Designing an antibody against a response regulator receiver protein

The binder covers two neighbouring surfaces on the response regulator receiver protein of Thermosphaera aggregans: a helix that mixes acidic and hydrophobic side chains, and a patch of strands leading into a short loop. It is an antibody Fv, with its light chain mainly over the helix and its heavy chain mainly over the strands and loop.

Target sequence: MVGNNIIVVTVGKGWVSSLASSEKLLVYDMDSRKILAEIPSPGINIDVLEDLLDEYDASILVSTSIPEESILAIEEGGVKIHIVKPVKLEEFLENL

Starting design: VH: QVQLVQSGAEVKKPGSSVKVSCKASGGKINDLALGWVRQAPGQGLEWVGSVIPPQGLTNYARKFQGRVTITADKSSNIAYMELTSLRFEDTAVYYCARAVGYYDSEFGSLVPTGMDVWGQGTTVTVSS VL: QSALTQPPSASGSPGQSVTISCTGTYNYPSLIIYFSWYQQHAGKVPKLMIFEDSKRPSGVPDRFSGSKSGNTASLTVSGLQAEDEADYYCSSSPFPLLSSVFGGGTKLTVL

Every structure and binding outcome here is computed, not measured. Numbering runs sequentially along each chain. Binder residues are marked heavy or light, and all others belong to the target. Each round makes substitutions in the running best and is judged against it.

1. What happens with light Y26M and light Y28R, both in CDR-L1? Result: predicted binding is much stronger, and this becomes the running best. Light Tyr28 lay against Asp51, Asp54 and Glu55 of the target helix, hydrogen bonding to Glu55. Arginine keeps those neighbours and forms a salt bridge with Glu55, although heavy Arg62 loses its own. Light Met26 only grazes Glu55, where tyrosine had no lasting contact. Positive charge beside an acidic helix is a likely explanation, but this round cannot separate the substitutions.

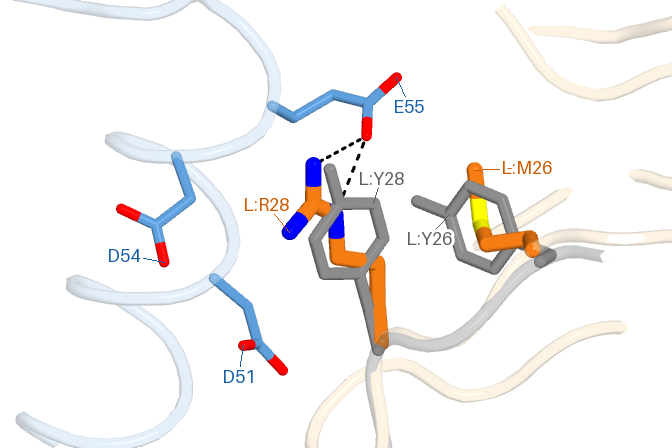
Light Y28R and Y26M near target Asp51, Asp54 and Glu55, with old side chains gray, new ones orange and target residues blue. Here and below, any dashes link polar atoms that lie close in one sampled model; the text counts only contacts that most of the models share.

2. How does heavy S109N fare alongside light P29V? Result: predicted binding is far weaker, and the pair is dropped. Heavy Ser109 in CDR-H3 rests on target Pro40, while light Pro29 just brushes Asp51. The variant cannot be placed reliably, so its contacts are unknown. Asparagine may crowd Pro40, or removing proline may loosen CDR-L1.

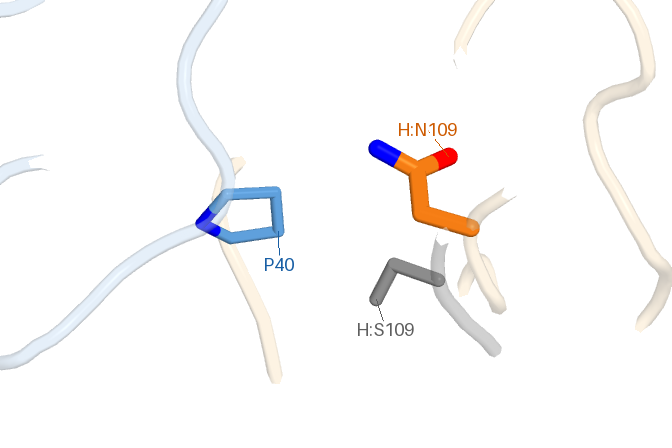
Heavy S109N beside target Pro40.

3. What does heavy T58K do in CDR-H2? Result: it strengthens predicted binding and joins the running best. Threonine and lysine make the same backbone-to-backbone hydrogen bond with target Glu38. Nearby, heavy Gln55 gains a backbone hydrogen bond to Lys24, and heavy Leu57 loses contact with Glu38. Lysine's charge may suit the glutamate, but no salt bridge appears, so the contacts leave the gain partly unexplained.

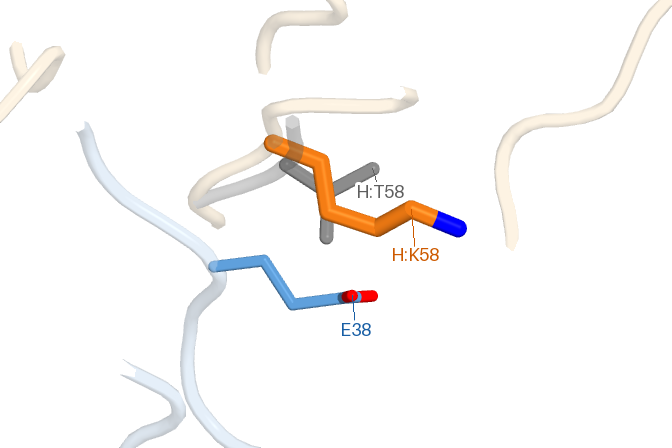
Heavy T58K beside target Glu38.

4. What follows from heavy L57M with light L97I? Result: binding is predicted to be weaker, so both leucines stay. Methionine keeps the contacts with target Lys24, Ile39 and Pro40 and adds Glu38. In CDR-L3, light Leu97 touched Leu52, Glu55 and Tyr56, whereas isoleucine reaches only Glu55. Branching closer to the backbone may cost hydrophobic packing, though methionine could also contribute.

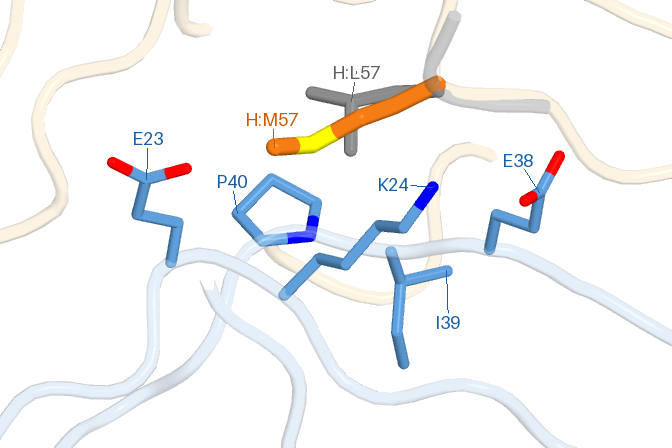
Heavy L57M among target Lys24, Glu38, Ile39 and Pro40.

5. How do heavy F107L and light L31Q affect the design? Result: predicted binding weakens sharply, and neither is kept. Heavy Phe107 covers target Pro40, Ser41 and Pro42, and light Leu31 lies against Asp51 and Leu52. No dependable model of the new complex emerges. Losing the ring and making a hydrophobic contact polar could each do harm.

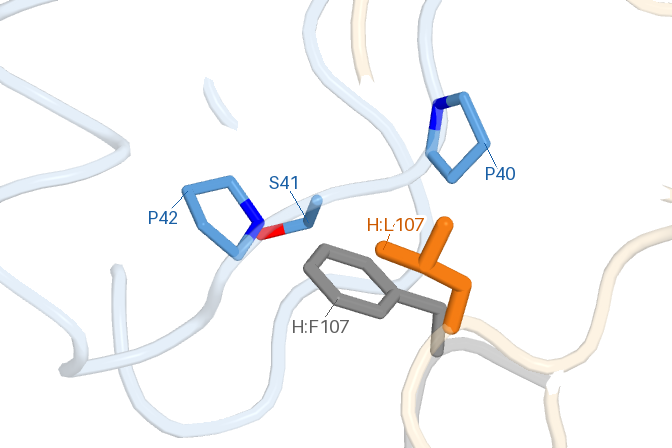
Heavy F107L beside target Pro40, Ser41 and Pro42.

6. What comes of light S99R in CDR-L3? Result: predicted binding is essentially unchanged, and the running best stands. Serine had no stable target contact, while arginine forms a salt bridge with Glu55 and a hydrogen bond with Tyr56. Glu55 already pairs with light Arg28, so another cation may only repay the cost of desolvating and immobilizing it.

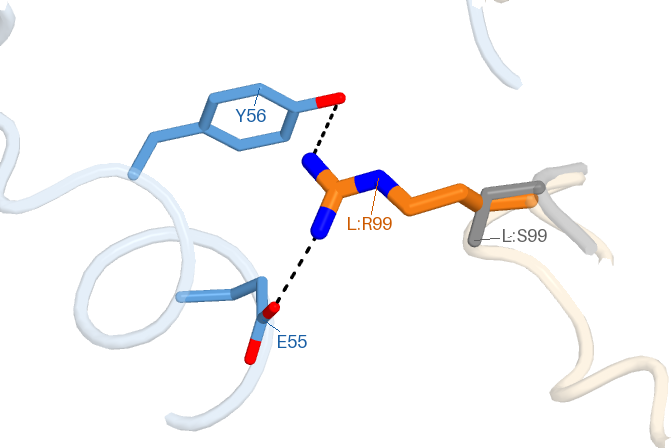
Light S99R beside target Glu55 and Tyr56.

7. What if heavy N59M is paired with light P96L? Result: the pair is discarded for much weaker predicted binding. Heavy Asn59 touches target Ala37 and hydrogen bonds to Tyr56, and light Pro96 nestles among Pro40, Val48 and Leu52. The variant's position is uncertain, but methionine would probably forfeit the hydrogen bond, and leucine might reshape CDR-L3.

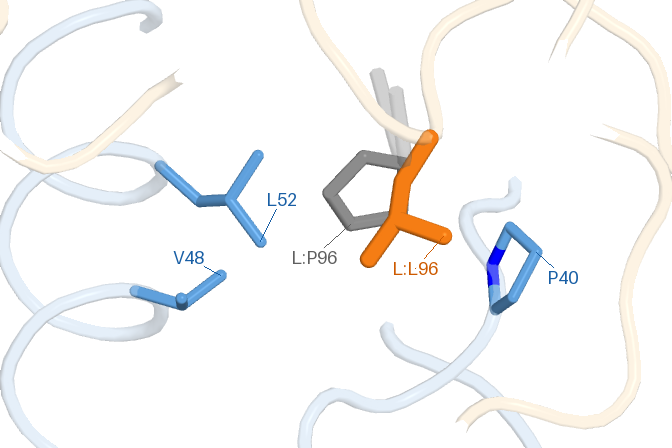
Light P96L among target Pro40, Val48 and Leu52.

8. Where do heavy N59H and heavy F107L lead? Result: predicted binding is far weaker, and both are set aside. Histidine preserves asparagine's contact with target Ala37 and its hydrogen bond to Tyr56. Leucine retains Pro40 but loses Ser41 and Pro42. CDR-H2 also rearranges its contacts, gaining backbone hydrogen bonds while heavy Leu57 leaves Lys24 and Ile39. Either the uncovered target loop or this rearrangement could be responsible.

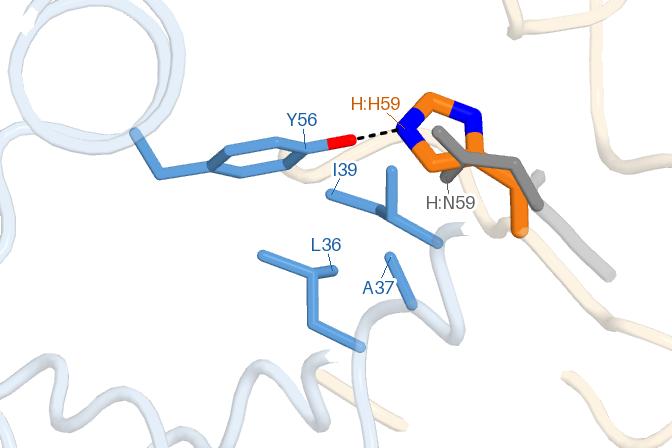
Heavy N59H near target Leu36, Ala37, Ile39 and Tyr56.

9. What is the effect of light R28Y, which restores the starting residue? Result: predicted binding becomes much weaker, so arginine stays. Arginine lay along target Asp51, Asp54 and Glu55, with a hydrogen bond to the Asp54 backbone and a salt bridge to Glu55. With tyrosine, the binder shifts and the ring meets target Asn95 instead. This isolates the value of light Arg28 and suggests that it drove the gain in round 1.

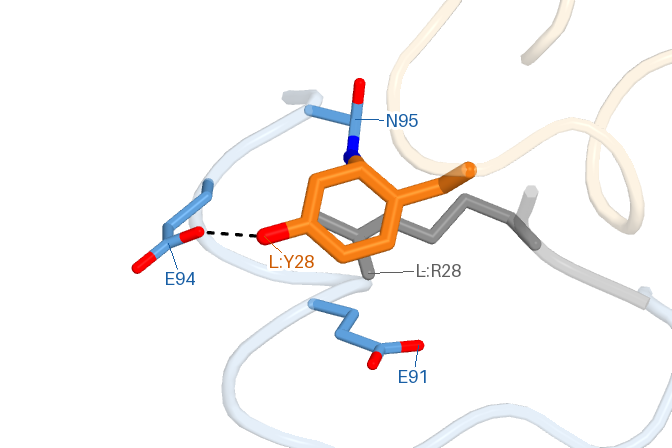
Light R28Y with target Glu91, Glu94 and Asn95.

10. How does heavy F107L combine with light S30G? Result: binding is predicted to be far weaker, and the running best is unchanged. Light Ser30 touches target Asp47 and Val48 and hydrogen bonds to Asp51 and the Asp47 backbone. Glycine removes its hydroxyl and adds flexibility. However, the complex cannot be modelled with confidence, and losing the heavy Phe107 ring could also explain the drop.

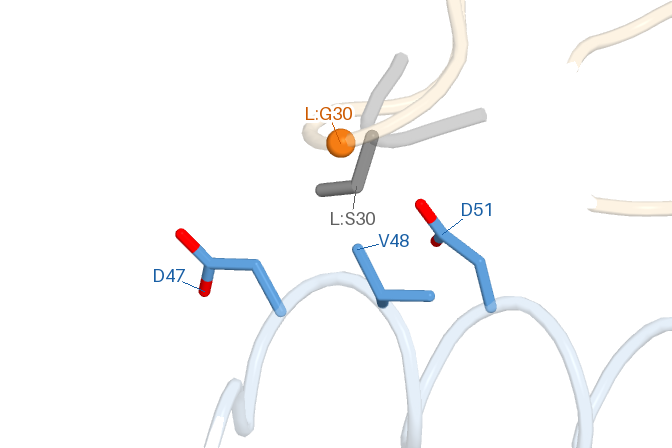
Light S30G beside target Asp47, Val48 and Asp51.

11. What do heavy G56I and light L31F bring? Result: predicted binding stays about level, and neither is carried forward. Isoleucine skims target Lys24 and Glu38, where glycine skimmed only Glu38. Phenylalanine meets Asp51 and Leu52 as leucine did, although light Leu97 loses Leu52. Both sites seem to accept extra bulk without a net benefit.

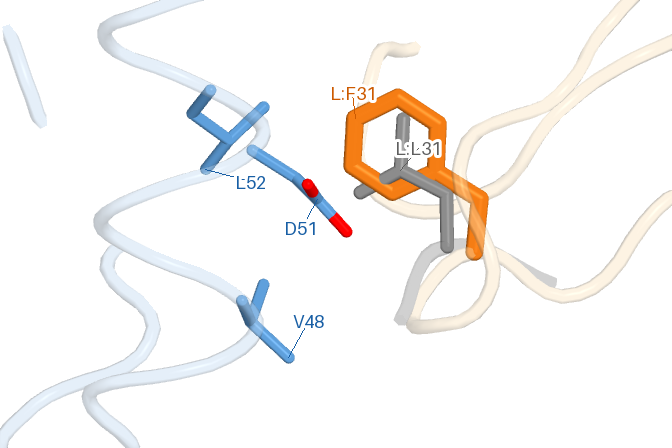
Light L31F near target Val48, Asp51 and Leu52.

12. What happens when heavy N59K accompanies light S30D? Result: predicted binding is much weaker, and the pair is rejected. The original side chains hydrogen bond to target Tyr56 and Asp51 respectively, and the variant has no trustworthy placement. Aspartate could be repelled by Asp47 and Asp51, while lysine may be too long for asparagine's role.

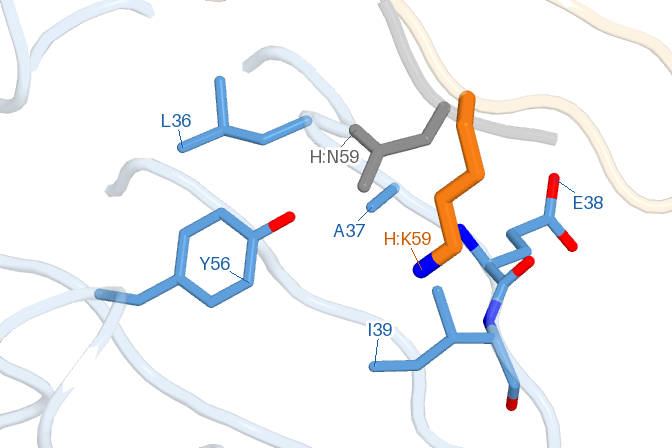
Heavy N59K near target Ala37, Glu38 and Tyr56.

13. How does the design respond to light S30Y and light L97N? Result: with far weaker predicted binding, it is not retained. Tyrosine contacts target Asp47, Val48 and Asp51 and keeps the backbone hydrogen bond to Asp51, but loses serine's other two hydrogen bonds. Asparagine keeps Leu52 and Tyr56, hydrogen bonding to the latter, and gives up Glu55. The lost bonds or a polar group beside Leu52 may outweigh what is gained.

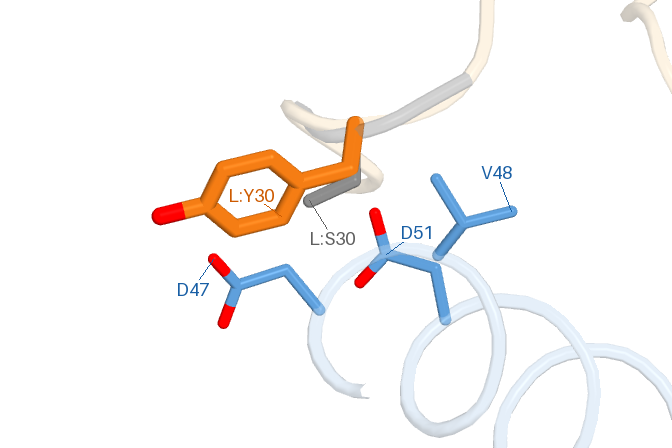
Light S30Y beside target Asp47, Val48 and Asp51.

14. What about light S30F together with light P96L? Result: predicted binding weakens greatly, so serine and proline remain. The prediction settles on no clear arrangement. Phenylalanine lacks serine's hydroxyl for bonding to target Asp47 and Asp51, and leucine may fit poorly in proline's place among Pro40, Val48 and Leu52.

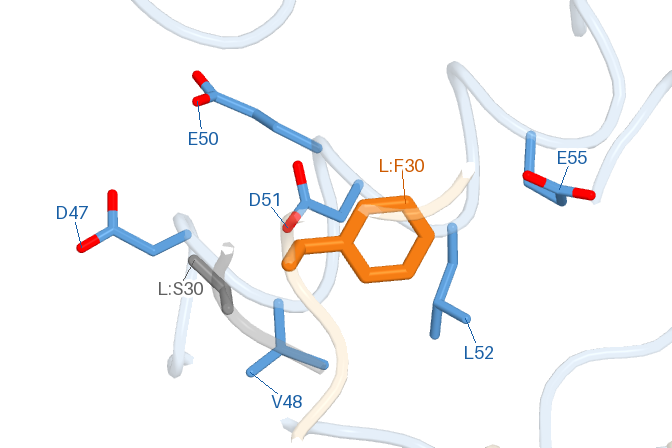
Light S30F near target Asp47, Val48 and Asp51.

15. What do heavy P54F and light R28G do together? Result: they give much weaker predicted binding and are not adopted. Heavy Pro54 has no persistent target contact, whereas glycine removes the arginine that spans Asp51, Asp54 and Glu55. The new contacts cannot be determined, but round 9 makes the missing arginine the likelier cause.

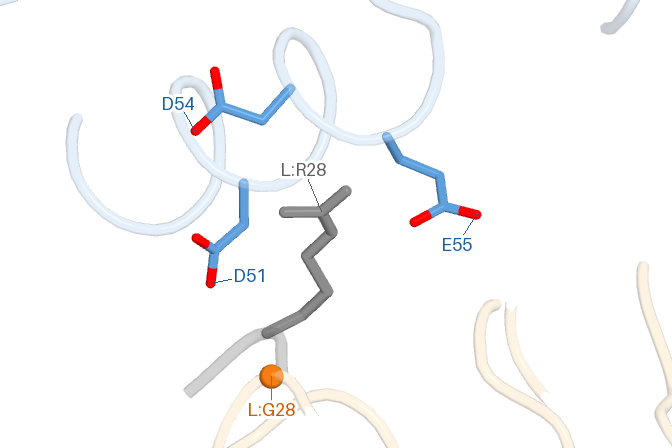
Light R28G beside target Asp51, Asp54 and Glu55.

16. How does heavy P54F fare with heavy F107Y? Result: predicted binding is stronger, and both enter the running best. Heavy Phe54, like proline, makes no lasting target contact. Heavy Tyr107 keeps Ser41 and Pro42 but leaves Pro40. The backbone hydrogen bond to Lys24 passes from heavy Gln55 to heavy Gly56, and heavy Leu57 regains Glu38. A more polar ring may suit the target loop, or CDR-H2 may settle differently, but neither substitution can be credited alone.

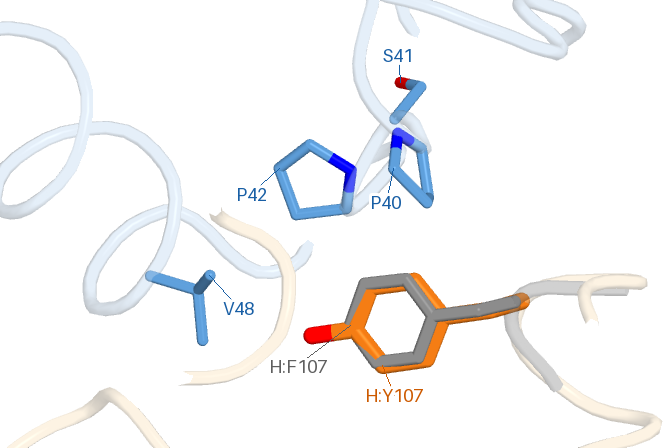
Heavy F107Y near target Pro40, Ser41 and Pro42.

The overall best design carries light Y26M and Y28R with heavy P54F, T58K and F107Y. Its predicted binding is much stronger than that of the starting design, and its interface is modelled with confidence.

Final design: VH: QVQLVQSGAEVKKPGSSVKVSCKASGGKINDLALGWVRQAPGQGLEWVGSVIPFQGLKNYARKFQGRVTITADKSSNIAYMELTSLRFEDTAVYYCARAVGYYDSEYGSLVPTGMDVWGQGTTVTVSS VL: QSALTQPPSASGSPGQSVTISCTGTMNRPSLIIYFSWYQQHAGKVPKLMIFEDSKRPSGVPDRFSGSKSGNTASLTVSGLQAEDEADYYCSSSPFPLLSSVFGGGTKLTVL

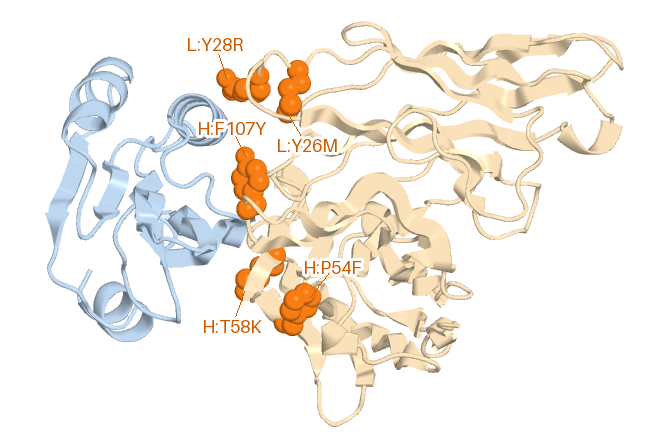
The whole final complex, with the target pale blue, the binder pale orange and side chains that differ from the start as orange spheres.

What does this target want from a binder? Along the acidic helix, the predictions favor arginine at light 28, the best-supported preference, and a small hydrogen-bonding serine at light 30. Over the hydrophobic patch formed by target Pro40, Val48, Leu52 and Tyr56, they favor light Pro96 and light Leu97. Along the strands, they favor heavy Leu57 for packing, heavy Lys58 beside Glu38, and heavy Asn59 reaching across to Tyr56. At the loop, they favor an aromatic ring at heavy 107 over Ser41 and Pro42, with small heavy Ser109 against Pro40.

The predictions argue against removing light Arg28, putting glycine, aspartate or an aromatic residue at light 30, placing leucine at heavy 107 or light 96, or replacing heavy Asn59 or light Leu97. Except for light Arg28, these cautions rest on paired substitutions and are less certain. Extra contacts alone, such as another salt bridge to target Glu55, need not strengthen predicted binding.